# Mutational analysis of a nanobody designed against a MarR family protein

The target is a bacterial protein of the MarR family, whose members typically regulate transcription.

Target sequence: MSMTKLAGAKPSTAKVAGEESRTVASANWTFMTNHTHVLLSLYRQPDQRLRDVAVAVGITERMVQRVVAELVEANYLMITKQGRCNRYTVNANLQLRHPLEKHHKIGELLDLLSLDPGDDQA

Starting nanobody (VHH): EVKLVESGGGLVQPGGSLRLSCAASGSISNFRDIGWYRQTPGKQRDLVADIMSFGVTFYGDSVKGRFTISRDNTKNTVYLQMNSLKPEDTAVYYCYGEDRSDEEYWGQGTQVTVSS

Modelled complex:
Amino acid sequence: MSMTKLAGAKPSTAKVAGEESRTVASANWTFMTNHTHVLLSLYRQPDQRLRDVAVAVGITERMVQRVVAELVEANYLMITKQGRCNRYTVNANLQLRHPLEKHHKIGELLDLLSLDPGDDQA
Amino acid sequence: EVKLVESGGGLVQPGGSLRLSCAASGSISNFRDIGWYRQTPGKQRDLVADIMSFGVTFYGDSVKGRFTISRDNTKNTVYLQMNSLKPEDTAVYYCYGEDRSDEEYWGQGTQVTVSS
Repeated sequence: MSMTKLAGAKPSTAKVAGEESRTVASANWTFMTNHTHVLLSLYRQPDQRLRDVAVAVGITERMVQRVVAELVEANYLMITKQGRCNRYTVNANLQLRHPLEKHHKIGELLDLLSLDPGDDQA
Repeated sequence: EVKLVESGGGLVQPGGSLRLSCAASGSISNFRDIGWYRQTPGKQRDLVADIMSFGVTFYGDSVKGRFTISRDNTKNTVYLQMNSLKPEDTAVYYCYGEDRSDEEYWGQGTQVTVSS
């Protein structure tokens, strides 16, 4: 057994570190995409500034703007003016896009993610 | 200090066209919103058109279908194409912008007069 034993799906070194401090190169992955996180933030707070969405999601404001533009183009998000302020409305009845998910609506996902266990406790 | 300078106003007959320009002293991509308001004497300023940094546009109800806002980031200029002008469009047109720090910027205004 040499030092270079292949342990099955061993990460190839450079990019594939451990998870916490020793995993995939400090990768801090999540189950939901930036598109989901941006939608969720605007679903909860339709009147917020995109710089605030950026803080909440943990990405740059430029990335938020890109994501918002894509969501508007795909009709998942609508923007209206209220005075000088922008208001964001999610088209909750649209289906999810991936074939594995397409029988569900975006509103079902966002409603599920909007509930905090503590807030719903009776 | 960012400055907004309007040009292109003037006198035009009903049914005519004008194009307004708003030149910014800085990059217009740094404005969250930039566009046009108009005011007649004794009234408040009304939204005419607005464009967000990523291209989404808004129009006042009375100008939808007749006016088009656009921007040229290389010239740091926002345009308002005004077609099918009516006497009711007579007003002072102000360029307006709001940057990422919520600072408001107003131009000095340009007069548009639609009259025979």

The site combines helical residues (L50, R51, E61, Q65, V68, A69, V72), strand residues (I79, T80, K81, C85, N86, Y88) and loop residues (D47, Q48, R49, G83, R84). Numbering is sequential along each chain, without an antibody scheme.

All structures and outcomes here are computational predictions, untested by experiment. Each variant mutates the incumbent, the best nanobody so far, and is compared with it.

## M52->Y

In the binder's CDR2, M52 rests against target I79 and N86. Tyrosine is disfavored by the calculation. No reliable complex emerges, perhaps because a rigid ring fits poorly where a flexible chain lay.

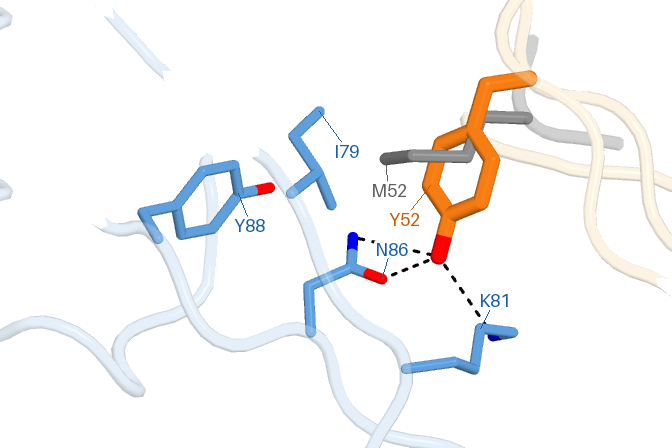
M52->Y near target I79, K81, N86 and Y88, with the old side chain gray, the new one orange and target residues blue. In every panel, a dashed line is a polar contact in that particular model; the text follows the consensus of the predictions, so the two can differ.

## F58->G + R100->G

F58 in CDR2 covers target I79, T80 and K81, while R100 in CDR3 makes a backbone hydrogen bond to target R51. The pair is predicted to be deleterious, and the binder's placement becomes uncertain. Lost aromatic packing or greater backbone flexibility could be responsible.

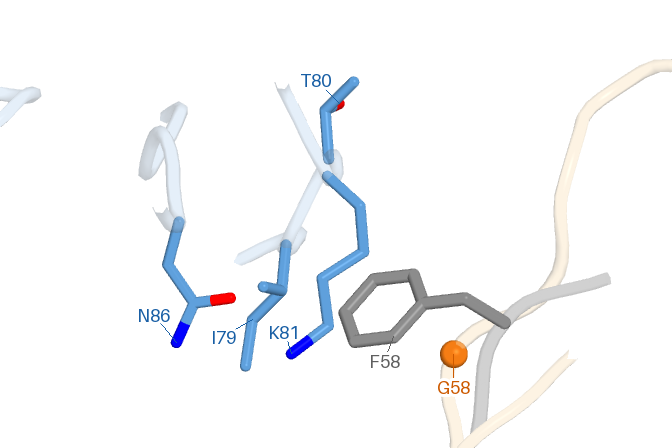
F58->G with target I79, T80, K81 and N86.

## Y96->F + D102->S

Within CDR3, Y96 packs against and hydrogen-bonds to target R84, and D102 forms salt bridges with target R49 and R51. The modelled interaction gets weaker. There is no dependable structure to inspect, but removing either the hydroxyl or the charge might explain the loss.

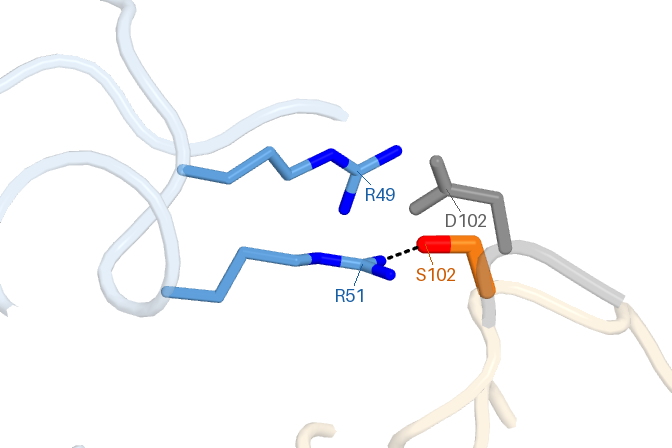
D102->S with target R49 and R51.

## M52->T

Binder M52 still contacts target I79 and N86. The calculation disfavors threonine, leaving the docking unresolved. With both a shorter and a bulkier residue faring worse, methionine's reach and flexibility appear to matter.

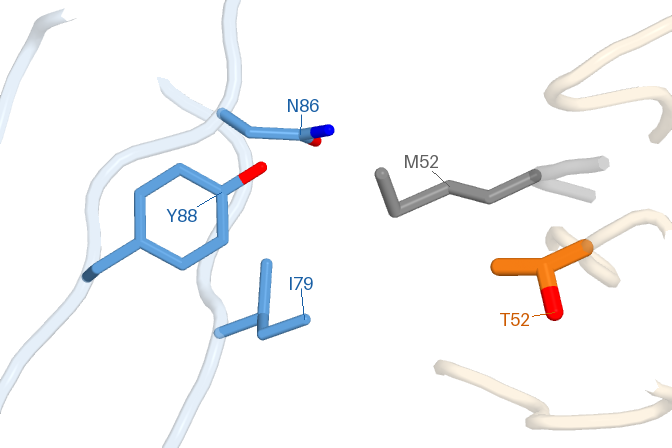
M52->T with target I79, N86 and Y88.

## E98->K + S101->Y

In CDR3, E98 forms a salt bridge with target R49, and S101 only grazes target R51. The modelled interaction gets much stronger, and this variant becomes the incumbent.

K98 hydrogen-bonds to the backbone of target R84, and Y101 packs against target R51. Binder R32 no longer lies near the like charges of target R49 and R51. Binder R100 loses its backbone bond to R51 and sits near that residue's charge, but gains contact with target E61. The gain may reflect this wider rearrangement and cannot be assigned to either mutation alone.

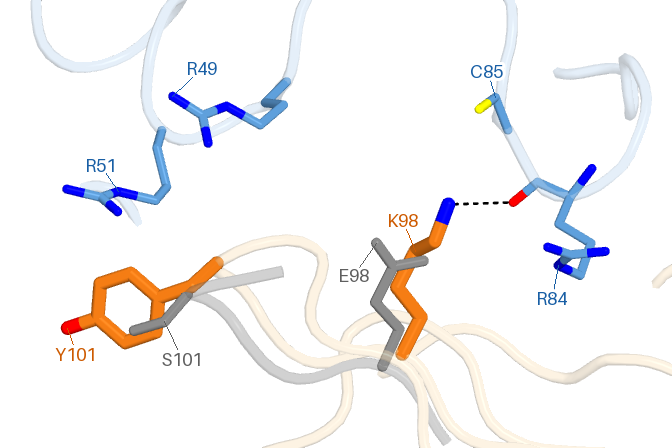
E98->K + S101->Y with target R49, R51, R84 and C85.

## Y96->F + Y101->K

Binder Y96 and Y101 lie against target R84 and R51, respectively. Together these mutations are predicted to be deleterious. F96 retains its packing, but K101 scarcely reaches R51, and binder R100 loses a salt bridge with target E61. Lysine is plausibly a poorer neighbor for arginine than an aromatic face is.

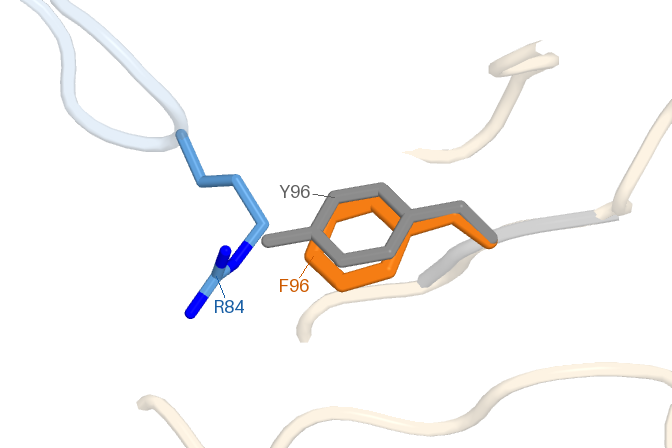
Y96->F with target R84.

## F54->L

F54 in CDR2 spans a largely nonpolar patch of target L50, Q65, V68, A69 and I79. Leucine is strongly disfavored by the calculation and yields no credible binding mode. Hydrophobicity alone seems insufficient, and its short, branched shape may fit badly.

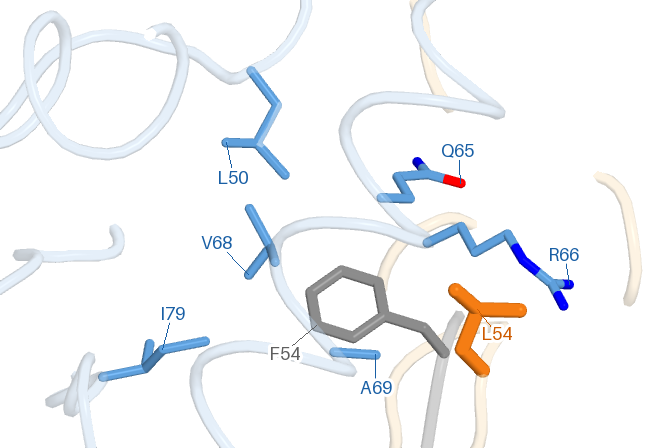
F54->L with target L50, Q65, R66, V68, A69 and I79.

## Y96->W + Y101->A

The incumbent's Y96 contacts target R84, and its Y101 contacts target R51. With these replacements, the modelled interaction gets weaker. W96 still meets R84, whereas A101 makes little contact with R51. Binder D102 gains a salt bridge to target R49, but binder F54 leaves target L50. Both variants lacking the Y101 ring suggest that it matters, although each also alters position 96.

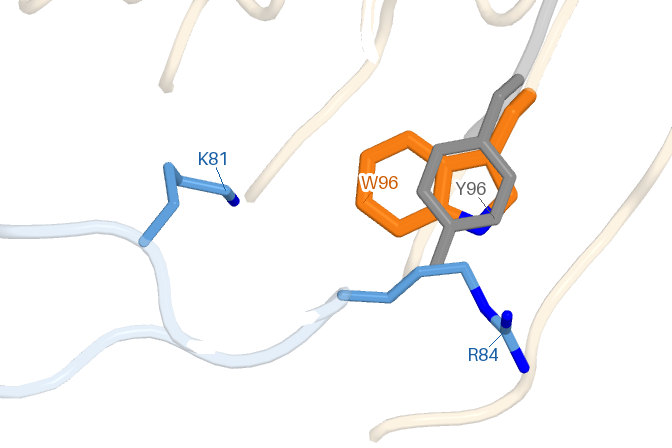
Y96->W with target K81 and R84.

## D33->L + K98->Y

D33 in CDR1 forms a salt bridge with target K81 and a hydrogen bond with target N86; binder K98 bonds to the backbone of target R84. The combination is predicted to be highly deleterious, with no trustworthy pose. Leucine cannot make aspartate's polar contacts, though losing the lysine may also contribute.

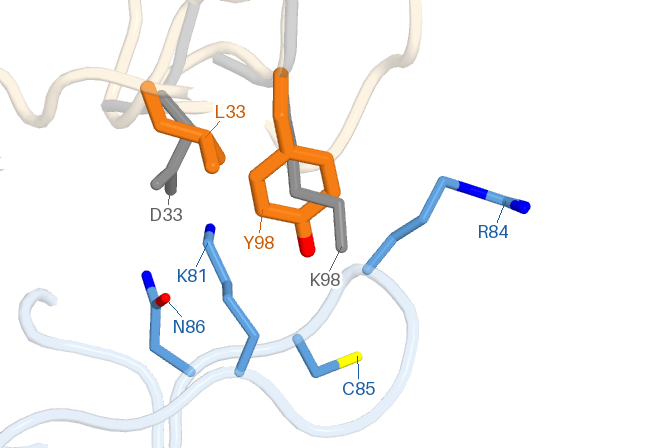
D33->L + K98->Y, overlaid on the earlier design's pose, with target K81, R84, C85 and N86.

## R32->D + D102->W

At this stage R32 in CDR1 packs against target L50, and D102 in CDR3 against target R49. The calculation favors the pair, which is carried forward.

W102 spreads across target Q48, R49 and C85, while D32 only brushes target L50 and Q65. Binder Y101 gains a backbone hydrogen bond to target R49, although binder R100 and E104 lose packing against target E61 and R84, respectively. The broad indole surface may help, as may removing positive charge beside an arginine-rich site.

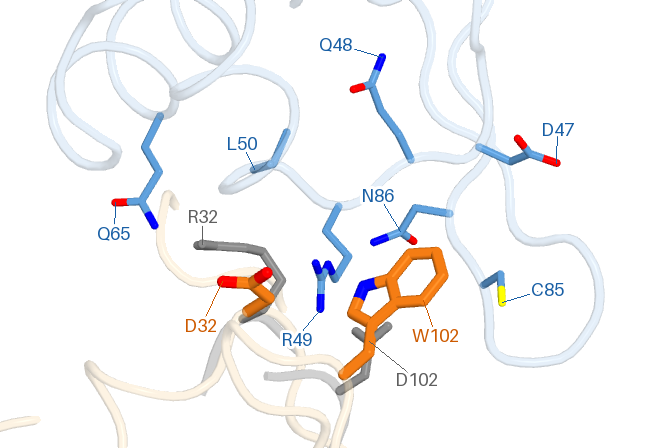
R32->D + D102->W with target D47, Q48, R49, L50, Q65, C85 and N86.

## D33->H

Binder D33 retains its bonds to target K81 and N86. With histidine, the modelled interaction gets far weaker and no convincing complex forms. This single mutation suggests that a compact carboxylate is needed opposite K81, and that polarity alone is not enough.

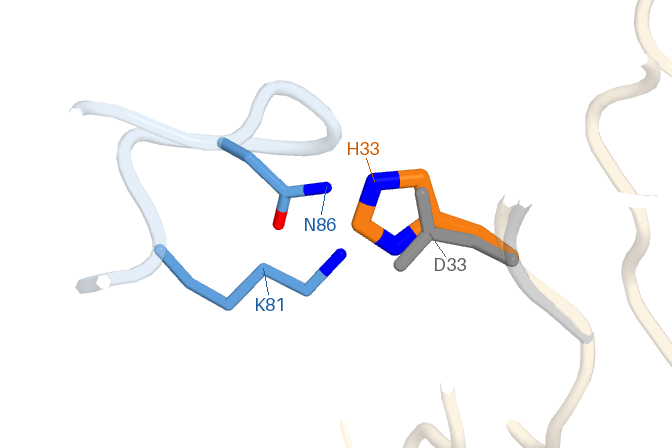
D33->H, overlaid on the earlier design's pose, with target K81 and N86.

## F58->W

Binder F58 lies along target I79, T80 and K81. Tryptophan is predicted to be deleterious. Of those residues it keeps only K81, even as binder S53, F54 and V56 gain contacts with target Q65, Y88 and V72, respectively. The larger ring probably sits less well along the strand.

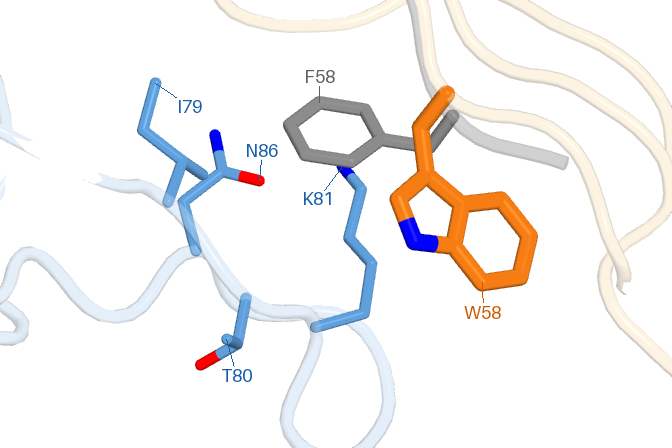
F58->W with target I79, T80, K81 and N86.

## F54->M

Binder F54 now contacts target Q65, V68, A69 and I79. Methionine is predicted to be beneficial and enters the incumbent.

M54 keeps the helical contacts and gives up I79, which binder V56 picks up. Binder S53 also packs against target Q65, and binder D32 against target L50. A long, unbranched chain may adapt to the helix in a way leucine cannot, although leucine was tried in an earlier background.

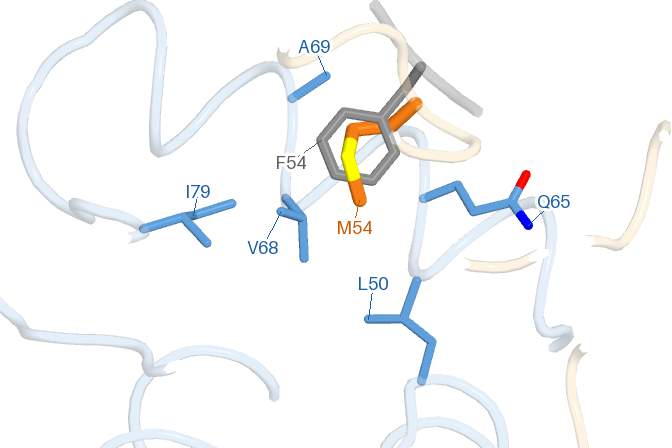
F54->M with target L50, Q65, V68, A69 and I79.

## V56->T + F58->Q

In CDR2, V56 touches target V72 and I79, while F58 covers target I79, T80 and K81. The variant is heavily disfavored by the calculation, which finds no settled orientation. Both mutations put polar groups against I79, probably undermining hydrophobic packing.

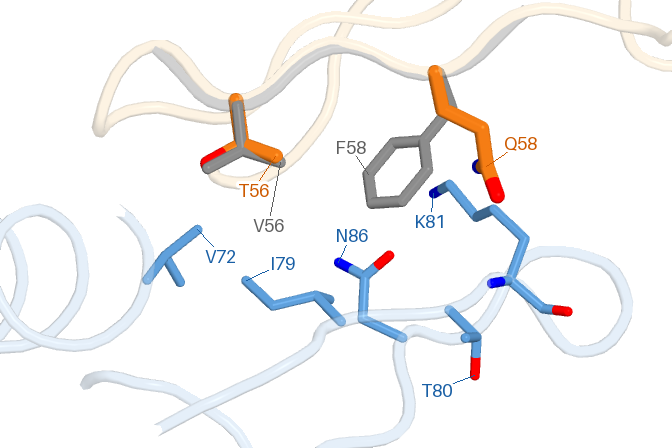
V56->T + F58->Q, overlaid on the earlier design's pose, with target V72, I79, T80, K81 and N86.

## D33->F + M52->F

Binder D33 bonds to target K81 and N86, and binder M52 packs against target I79 and N86. The modelled interaction becomes much weaker, and the complex is poorly defined. The rings may crowd N86 while depriving K81 of a charged partner, consistent with earlier losses at both positions.

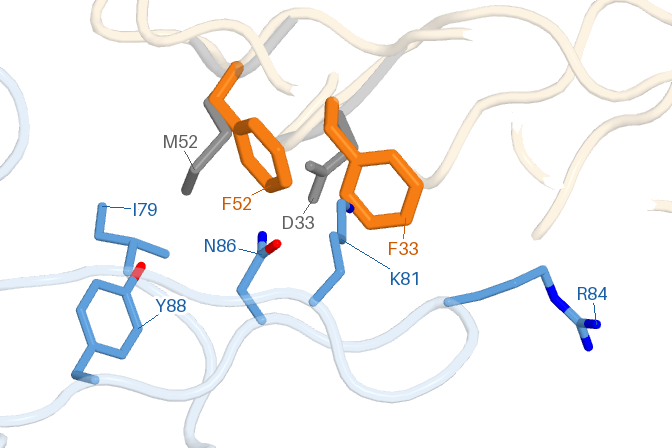
D33->F + M52->F, overlaid on the earlier design's pose, with target I79, K81, R84, N86 and Y88.

## D32->F

Binder D32 rests against target L50. Phenylalanine is predicted to be strongly deleterious, giving no reliable arrangement. The contacts do not explain this, since leucine would ordinarily suit a nonpolar neighbor. As arginine is also accommodated here, ring shape may matter more than size or loss of charge.

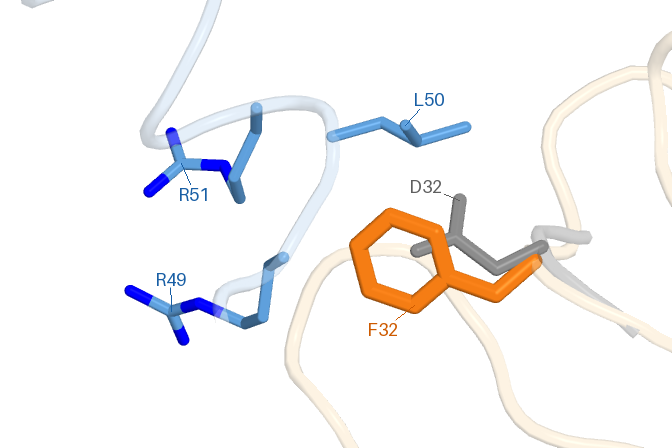
D32->F, overlaid on the earlier design's pose, with target R49, L50 and R51.

## D50->A + F58->S

D50 in CDR2 packs against target K81 and forms a salt bridge with it, while binder F58 contacts target I79, T80 and K81. The calculation sharply disfavors the pair and cannot place the binder with confidence. K81 presumably loses both a counter-charge and its aromatic cover, but these effects are not separated.

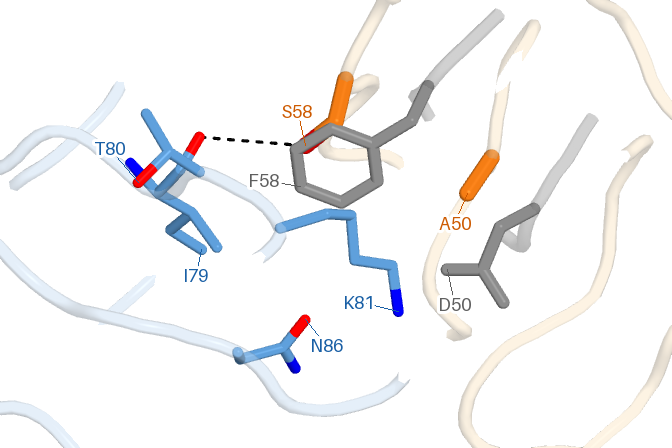
D50->A + F58->S with target I79, T80, K81 and N86.

## What the target asks of a binder

The best design carries R32->D + F54->M + E98->K + S101->Y + D102->W. Its interface is confidently modelled, and its predicted interaction is much stronger than that of the starting nanobody.

Final sequence: EVKLVESGGGLVQPGGSLRLSCAASGSISNFDDIGWYRQTPGKQRDLVADIMSMGVTFYGDSVKGRFTISRDNTKNTVYLQMNSLKPEDTAVYYCYGKDRYWEEYWGQGTQVTVSS

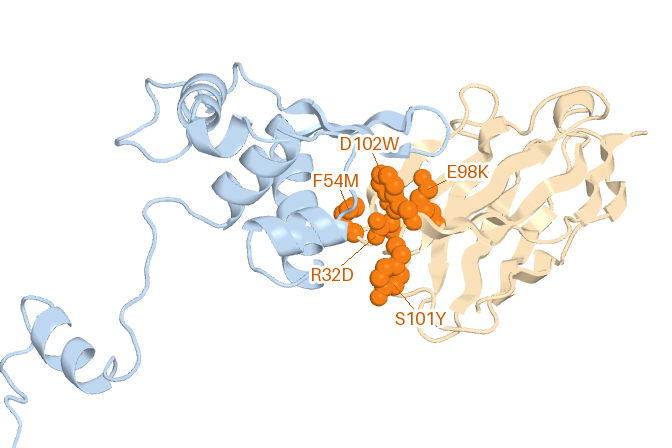
The final complex, with the target pale blue, the binder pale orange and side chains that differ from the start as orange spheres.

Along the target's strands, the predictions favor acidic D33 and D50 opposite K81, flexible M52 against I79 and N86, and nonpolar V56 and F58 over I79. On the target's helix, methionine is the preferred residue at binder position 54, with binder S53 hydrogen-bonding to Q65.

Around the target's arginines, they favor aromatic packing: binder Y101 on R51, W102 on R49, and Y96 on R84 alongside framework Y37 and W106. Binder K98 and E104 add polar bonds to R84, R100 pairs with target E61, and D32 sits against target L50. Support for D32, K98, Y101 and W102 comes largely from paired mutations, so their individual contributions remain uncertain.

The predictions argue against replacing binder D33 or M52, placing leucine at 54 or phenylalanine at 32, and enlarging F58. Variants that remove the aromatic ring at 58 or 101 are also consistently disfavored, though always in combination with another mutation.